# Reshaping a minibinder, substitution by substitution

The target is bis(5'-nucleosyl)-tetraphosphatase [asymmetrical] from Macrostomum lignano.

Target sequence: MSPAVAASGIVIYRTVSAGVQYLLLHATIEEGLWTPPKGHVDPGEDLRQCAIRETVEECGLKEGADYRLVPDWVHAVSYVAFGKQKSVTYYLGQMSNPDAPIRLSDEHKDFAWCSIERAKELVKFKESIEVLQSAHQYIADMTAKSR

Starting binder sequence: DEIDRLLREVEEKGDREHDKLMERYRKTGKLEDVDAALDIRKDLRRLKRLVRERRAEGGSEEEAEAAREIIESIAWMIS

Co-folded model of the target and the binder:
Amino acid sequence: MSPAVAASGIVIYRTVSAGVQYLLLHATIEEGLWTPPKGHVDPGEDLRQCAIRETVEECGLKEGADYRLVPDWVHAVSYVAFGKQKSVTYYLGQMSNPDAPIRLSDEHKDFAWCSIERAKELVKFKESIEVLQSAHQYIADMTAKSR
Amino acid sequence: DEIDRLLREVEEKGDREHDKLMERYRKTGKLEDVDAALDIRKDLRRLKRLVRERRAEGGSEEEAEAAREIIESIAWMIS
Repeated sequence: MSPAVAASGIVIYRTVSAGVQYLLLHATIEEGLWTPPKGHVDPGEDLRQCAIRETVEECGLKEGADYRLVPDWVHAVSYVAFGKQKSVTYYLGQMSNPDAPIRLSDEHKDFAWCSIERAKELVKFKESIEVLQSAHQYIADMTAKSR
Repeated sequence: DEIDRLLREVEEKGDREHDKLMERYRKTGKLEDVDAALDIRKDLRRLKRLVRERRAEGGSEEEAEAAREIIESIAWMIS
């Protein structure tokens, strides 16, 4: 019955000598709330456009210049809030320069590049843990294939 | 003017809903509530910028209607 509230974001990762690291943003409004960049779809915008836009707005990273979307991985999660069905669709982005600067919007006060285990500790949502684990497995599979 | 009044109304509504969600989260621990509160902050950031951009492009009736549509859409997301 209720229209779904759609959001999208990007699991951003980099590969450094210590391994794969994921970008998490620390919300200003609540200690211990960490998320990938994400937000609601604007009128006339598709999910991919939204994810790219929110990533620029929330952390300053530009598709093409700073990262590239990895093909063939998209992960959606759904839940109900306030009688509205909500969904968040995640794309996967690989940093081109692991040291590209992060410029936060006011909604976030800090950021971290996290190992998979640390990232899973910092995100609180079961659904977000599943997204991160799925992305992590995909990166491992993709890396093994490309050898 | 009318767009400025509508913007203030949505910002005030957003602030009230944000505060209710944060209070409920603090009592119950439901992560959906704090996530929704963060979404409201993001939506209010976008609202002001998108409407300002439409108004800066000119003063046509079409641009004013586009601004009102943006305001209505974000008001619905917040409600």

All structures and binding effects here come from computation, not measurement.

## 1. Lys42 and Ile78

The starting binder is our first reference. Its Lys42 forms a salt bridge with target Glu58, while its Ile78 grazes target Lys84. With aspartate in place of Lys42 and histidine in place of Ile78, is binding predicted to drop?

Yes, sharply, so the reference stays. Asp42 sits near target Glu54, Glu58 and Glu107, which probably repel it. His78 makes no lasting contact.

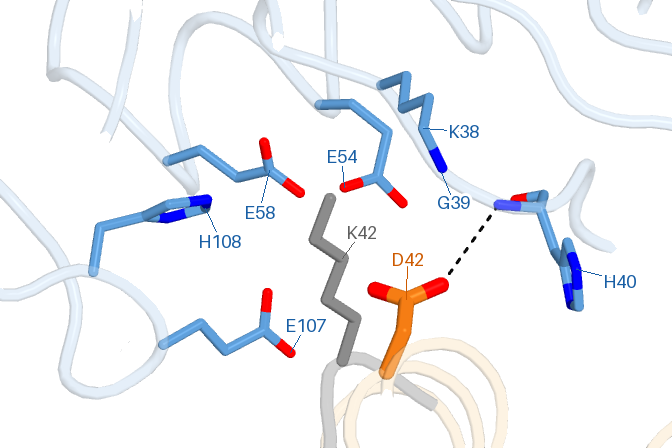
Aspartate (orange) in place of Lys42 (gray), with target Lys38, Glu54, Glu58 and Glu107 (blue). Each close-up shows one of several predicted models, with close polar atoms joined by dashes; the text counts only contacts that most of the models share.

## 2. Asp35 and Ala36

Binder Asp35 bonds with target Lys38 and Tyr79, and binder Ala36 touches target Phe82. Is predicted binding lower or higher with alanine in place of Asp35 and phenylalanine in place of Ala36?

Higher, and this mutant becomes the reference. Ala35 keeps only a contact with target Phe125, while Phe36 meets target Phe82. Aromatic packing may outweigh the lost polar bonds, though neither substitution is tested alone.

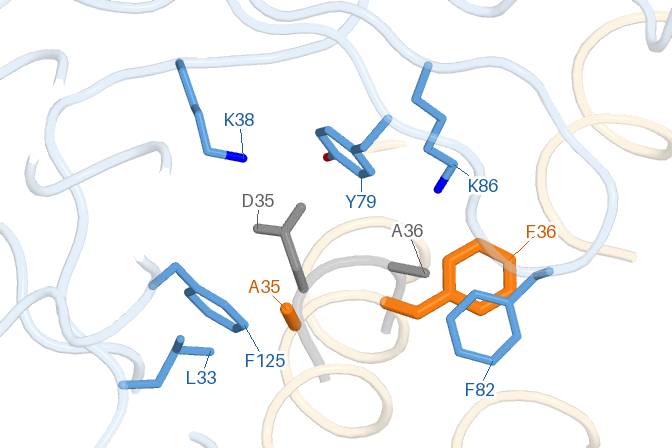
Alanine in place of Asp35 and phenylalanine in place of Ala36, with target Lys38, Phe82 and Phe125.

## 3. Asp39 and Lys42

Binder Asp39 and Lys42 pair with target Lys38 and Glu58, respectively. Does a mutant with glutamate in place of Asp39 and arginine in place of Lys42 lose predicted affinity?

Yes, a great deal. Their salt bridges move to target Lys86 and Glu107, and binder Arg45 loses target Glu54 and Glu57. The charges are unchanged, so length and shape seem to matter.

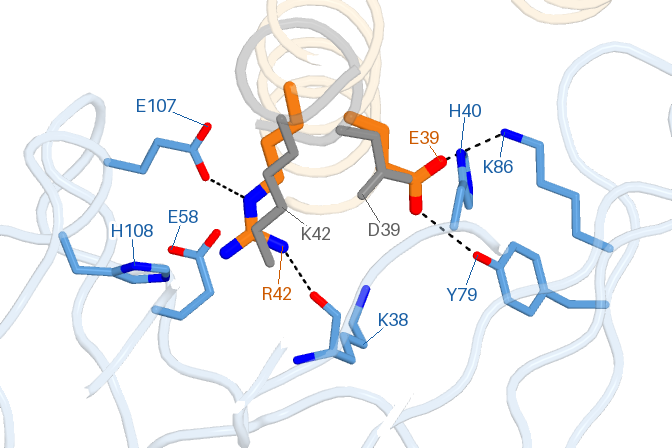
Glutamate in place of Asp39 and arginine in place of Lys42, with target Lys38, Glu58, Lys86 and Glu107.

## 4. Val34 and Leu38

Binder Val34 rests on target Ile29, Glu30 and Leu33, and binder Leu38 on target Ala27, Leu33 and Glu107. Is a mutant with lysine in place of Val34 and asparagine in place of Leu38 a stronger predicted binder?

No, far weaker. The binder shifts, and both new residues touch target Glu30. Short, polar asparagine may cover this largely hydrophobic patch poorly.

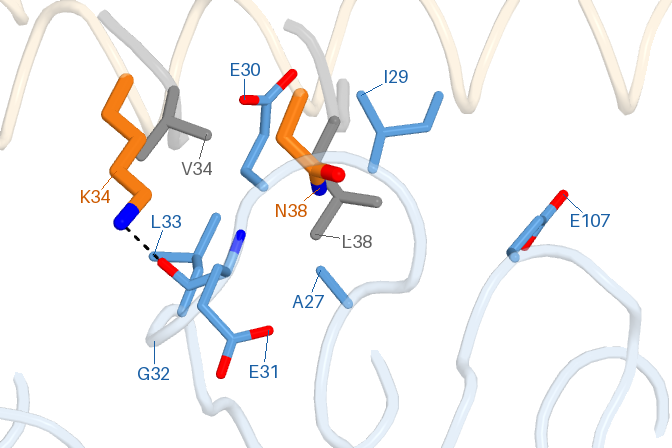
Lysine in place of Val34 and asparagine in place of Leu38, with target Ala27, Glu30 and Leu33.

## 5. Tyr25, Leu31 and Phe36

Assume proline in place of Tyr25, methionine in place of Leu31 and tryptophan in place of Phe36. The originals touch target Glu30, Phe125 and Phe82, respectively. Is binding predicted to drop?

Yes, steeply. No reliable bound arrangement emerges, so contacts cannot explain it. Proline might disrupt the first helix, or tryptophan might be too bulky.

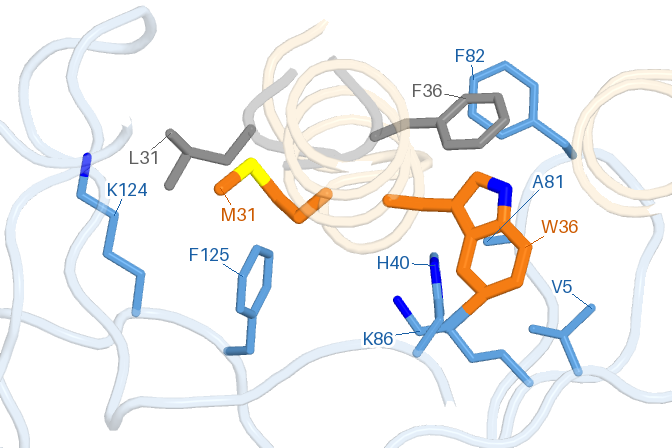
Methionine in place of Leu31 and tryptophan in place of Phe36, with target Phe82 and Phe125.

## 6. Trp76 and Met77

Binder Trp76 lies against target Pro3, Val5 and Lys84, while binder Met77 only skims the surface. Is computed binding lower or higher with tyrosine in place of Trp76 and phenylalanine in place of Met77?

Lower. Tyr76 keeps those partners and Phe77 settles against target Val5 and His40, so the local contacts offer no clear explanation.

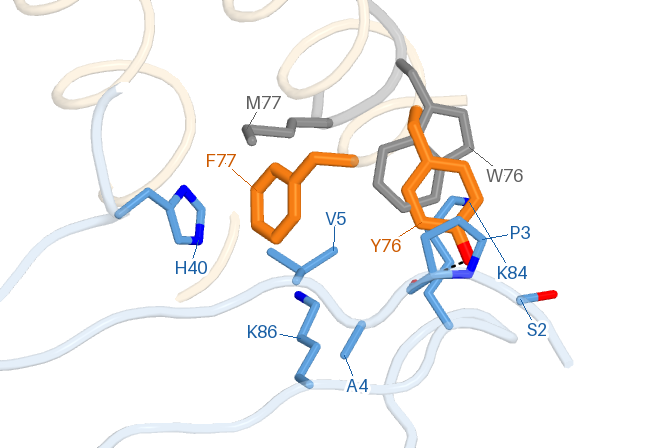
Tyrosine in place of Trp76 and phenylalanine in place of Met77, with target Pro3, Val5 and His40.

## 7. Tyr25, Leu31 and Val34

Binder Tyr25 and Val34 both touch target Glu30, and binder Leu31 meets target Lys124 and Phe125. Is predicted affinity lost with leucine in place of Tyr25, proline in place of Leu31 and lysine in place of Val34?

No, it rises, giving a new reference. The binder repositions, with Leu25 on target Ile29, Pro31 on target Phe125 and Lys34 salt-bridged to target Glu30. That bridge, absent in mutant 4, suggests the lysine's value depends on its neighbours. Proline is probably tolerated because it sits at the second helix's start.

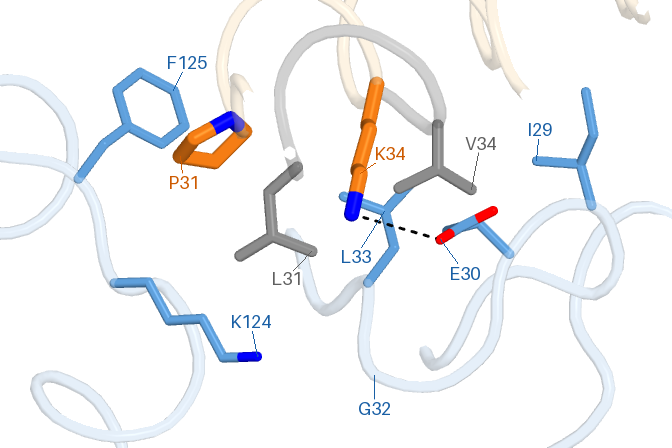
Proline in place of Leu31 and lysine in place of Val34, with target Glu30, Leu33 and Phe125.

## 8. Arg41, Ile70 and Ser79

Binder Arg41 touches target Ile29 and pairs with target Glu107. Binder Ile70 has no steady partner, and Ser79 bonds through its backbone to target Lys84. Is a mutant with tyrosine in place of Arg41, arginine in place of Ile70 and glutamate in place of Ser79 predicted to bind more strongly?

Yes, and it becomes the reference. Tyr41 lies across target Ile29 and Glu107, while binder Arg46 gains bridges to target Glu54 and Glu57. Either could help, though Arg70 and Glu79 may contribute despite unchanged contacts.

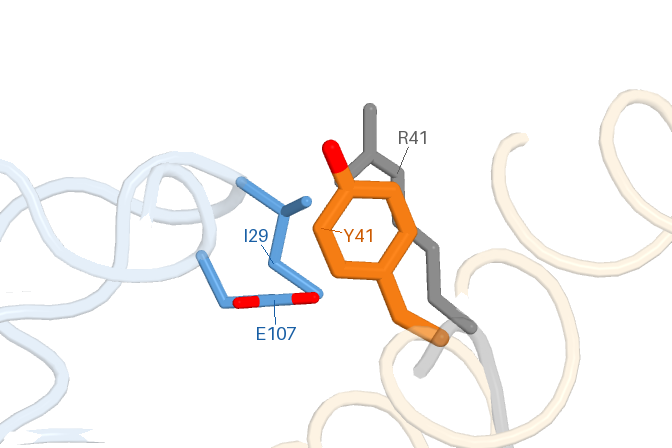
Tyrosine in place of Arg41, with target Ile29 and Glu107.

## 9. Asp33 and Met77

Binder Asp33 hydrogen-bonds to target Phe82's backbone, and binder Met77 touches target Val5. Given proline in place of Asp33 and glutamate in place of Met77, is binding predicted to fall?

Yes, heavily, even though Glu77 pairs with target Lys86. Pro33 loses the hydrogen bond and may distort the second helix.

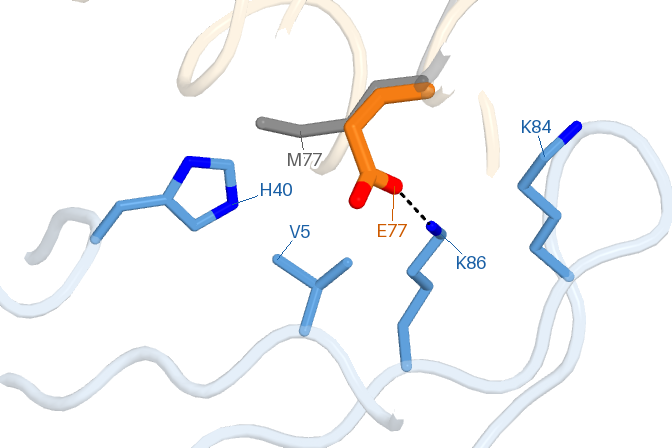
Glutamate in place of Met77, with target Val5 and Lys86.

## 10. Phe36, Tyr41 and Trp76

Binder Phe36 now nestles among target Val5, His40, Ala81, Phe82, Lys84 and Lys86. Binder Tyr41 and Trp76 cover target Ile29 and Val5, respectively. Is modelled binding lower or higher with tyrosine in place of both Phe36 and Trp76, and alanine in place of Tyr41?

Lower. Tyr36 keeps most partners, but Ala41 hardly reaches target Ile29 and Tyr76 leaves target Val5. Reduced packing is a plausible cause.

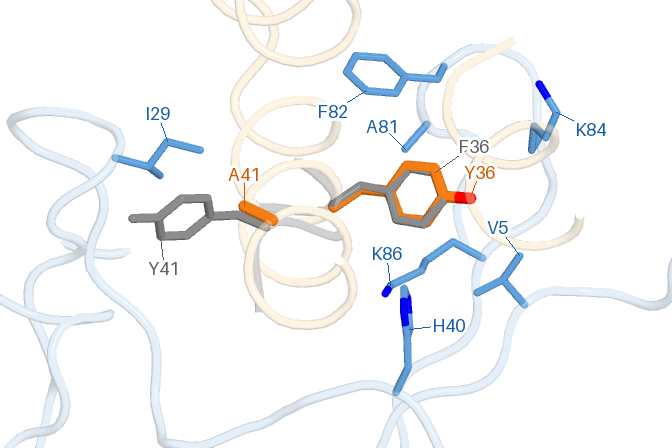
Tyrosine in place of Phe36 and alanine in place of Tyr41, with target Ile29, His40 and Phe82.

## 11. Ala37, Leu38 and Ile40

Binder Ala37 and Ile40 touch target Phe82, and binder Leu38 covers target Ala27, Ile29 and Leu33. Is predicted affinity lost with aspartate in place of Ala37 and valine in place of both Leu38 and Ile40?

Yes. Val38 loses target Ala27, Val40 loses target Phe82, and Asp37 puts a charge beside that ring. Poorer hydrophobic coverage probably hurts.

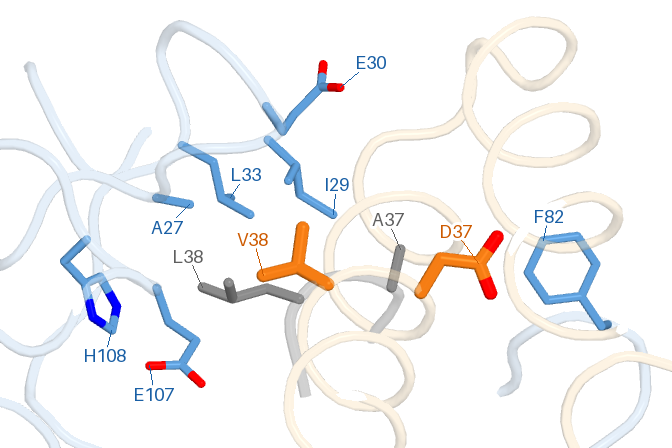
Aspartate in place of Ala37 and valine in place of Leu38, with target Ala27, Leu33 and Phe82.

## 12. Arg24 and Glu79

Binder Arg24 leans on target Phe82, and binder Glu79's backbone bonds to target Lys84. Is a mutant with tyrosine in place of Arg24 and aspartate in place of Glu79 expected to bind more strongly?

No, more weakly. Both contacts survive, and a like-charge encounter with target Lys84 disappears, leaving the decline unexplained.

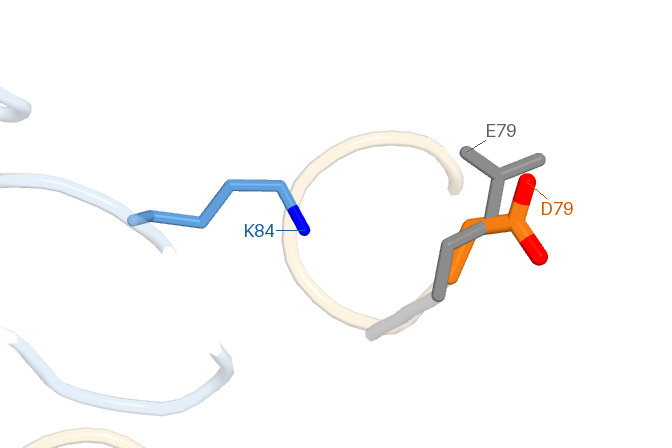
Aspartate in place of Glu79, with target Lys84.

## 13. Ala35 and Leu38

Assume aspartate in place of Ala35, which touches target Phe125, and glutamine in place of Leu38, which covers the patch around target Leu33. Is binding predicted to drop?

No, it stays about level, and the reference is kept. Asp35 bonds with target Lys38, Tyr79 and Lys86. Gln38 retains target Ala27 and Ile29 and hydrogen-bonds to target Glu107 and His108. These bonds may just repay the cost of burying polar groups.

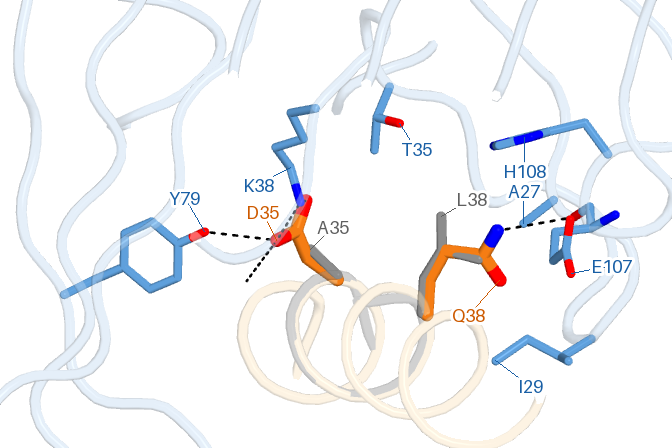
Aspartate in place of Ala35 and glutamine in place of Leu38, with target Lys38, Tyr79 and His108.

## 14. Leu25 and Arg46

Binder Leu25 touches target Ile29 and Glu30, and binder Arg46 bridges target Glu54 and Glu57. Is predicted binding lower or higher with tryptophan in place of Leu25 and proline in place of Arg46?

Lower. Trp25 adds contact with target Leu33, but Pro46 gives up the salt bridges and probably strains its helix.

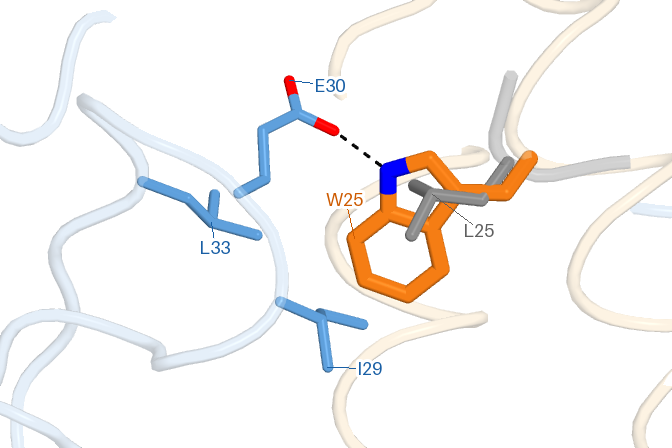
Tryptophan in place of Leu25, with target Ile29, Glu30 and Leu33.

## 15. Lys34, Phe36 and Ala37

Binder Lys34 pairs with target Glu30, while binder Phe36 and Ala37 meet target Phe82. Does a mutant with glycine in place of Lys34, valine in place of Phe36 and phenylalanine in place of Ala37 lose predicted affinity?

Yes, by a wide margin. The salt bridge vanishes, Val36 misses target Val5 and His40, and Phe37 finds no new partner. Lost contacts and glycine's flexibility may both contribute.

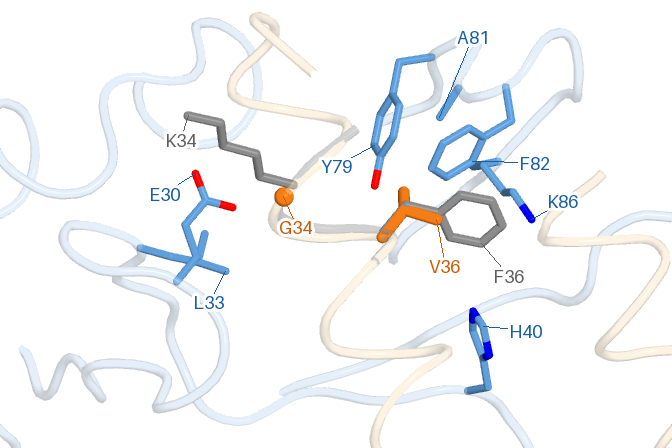
Glycine in place of Lys34 and valine in place of Phe36, with target Glu30, His40 and Phe82.

## 16. Arg24, Glu32 and Arg45

Binder Arg24 touches target Phe82, binder Glu32 meets target Tyr79 and Phe125, and binder Arg45 bridges target Asp106 and Glu107. Is predicted binding stronger with asparagine in place of Arg24, aspartate in place of Glu32 and glutamate in place of Arg45?

No, weaker. Asn24 keeps its partner, but Asp32 sits near target Glu127 and Glu45 loses the bridges. Mismatched charges are a likely cause.

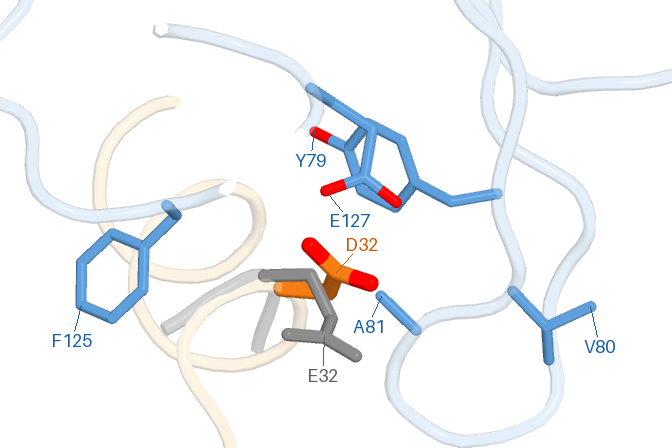
Aspartate in place of Glu32, with target Tyr79, Phe125 and Glu127.

## 17. Asp33, Phe36 and Leu38

Binder Asp33 and Phe36 contact target Phe82, and binder Leu38 covers target Leu33. With isoleucine in place of Asp33, aspartate in place of Phe36 and tryptophan in place of Leu38, is binding predicted to drop?

Yes, greatly. Asp36 pairs with target Lys86 and Trp38 reaches target His108, but these gains apparently cannot replace the phenylalanine's packing and Asp33's hydrogen bond.

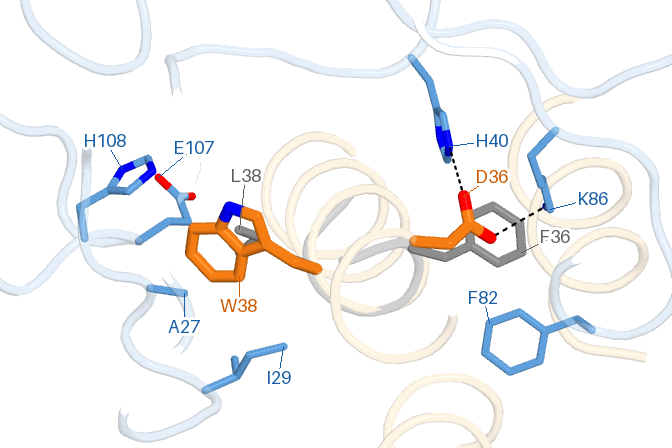
Aspartate in place of Phe36 and tryptophan in place of Leu38, with target Phe82, Lys86 and His108.

## What this target wants

The best design is mutant 8, which also carries the substitutions of mutants 2 and 7. It is predicted to bind far better than the start, with a confidently modelled interface.

Final sequence: DEIDRLLREVEEKGDREHDKLMERLRKTGKPEDKAFALDIYKDLRRLKRLVRERRAEGGSEEEAEAARERIESIAWMIE

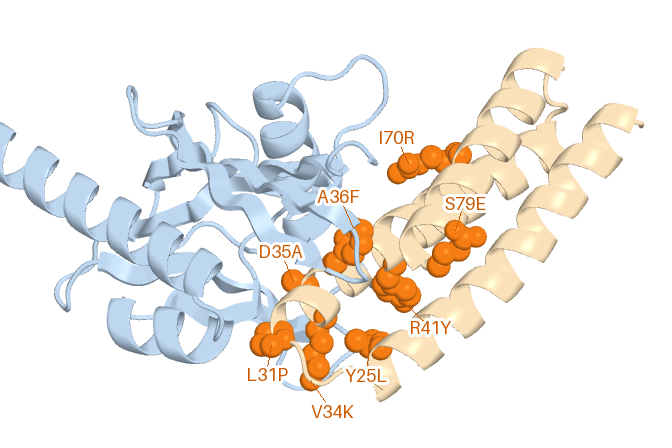
The final complex, with the target pale blue, the binder pale orange and side chains that differ from the start as orange spheres.

Because substitutions come in groups, single-position preferences are inferences. The predictions favor an interface carried by the binder's second helix, with Phe36 between target His40 and Phe82, supported by Asp33, Ala37 and Ile40. Binder Leu25, Leu38 and Tyr41 supply broad packing around target Ile29, while Trp76 covers target Val5 and Lys84.

They also favor matched charges of suitable length: binder Asp39 against target Lys38 and Lys86, binder Lys34 against target Glu30, and binder Lys42, Arg45 and Arg46 along target Glu54, Glu57, Glu58, Asp106 and Glu107.

The predictions disfavor acids at binder positions 42 and 45, smaller side chains at 36, 38 and 41, and proline at 25, 33 or 46, although it is accommodated at 31. Extra hydrogen bonds and salt bridges alone do not guarantee a predicted gain.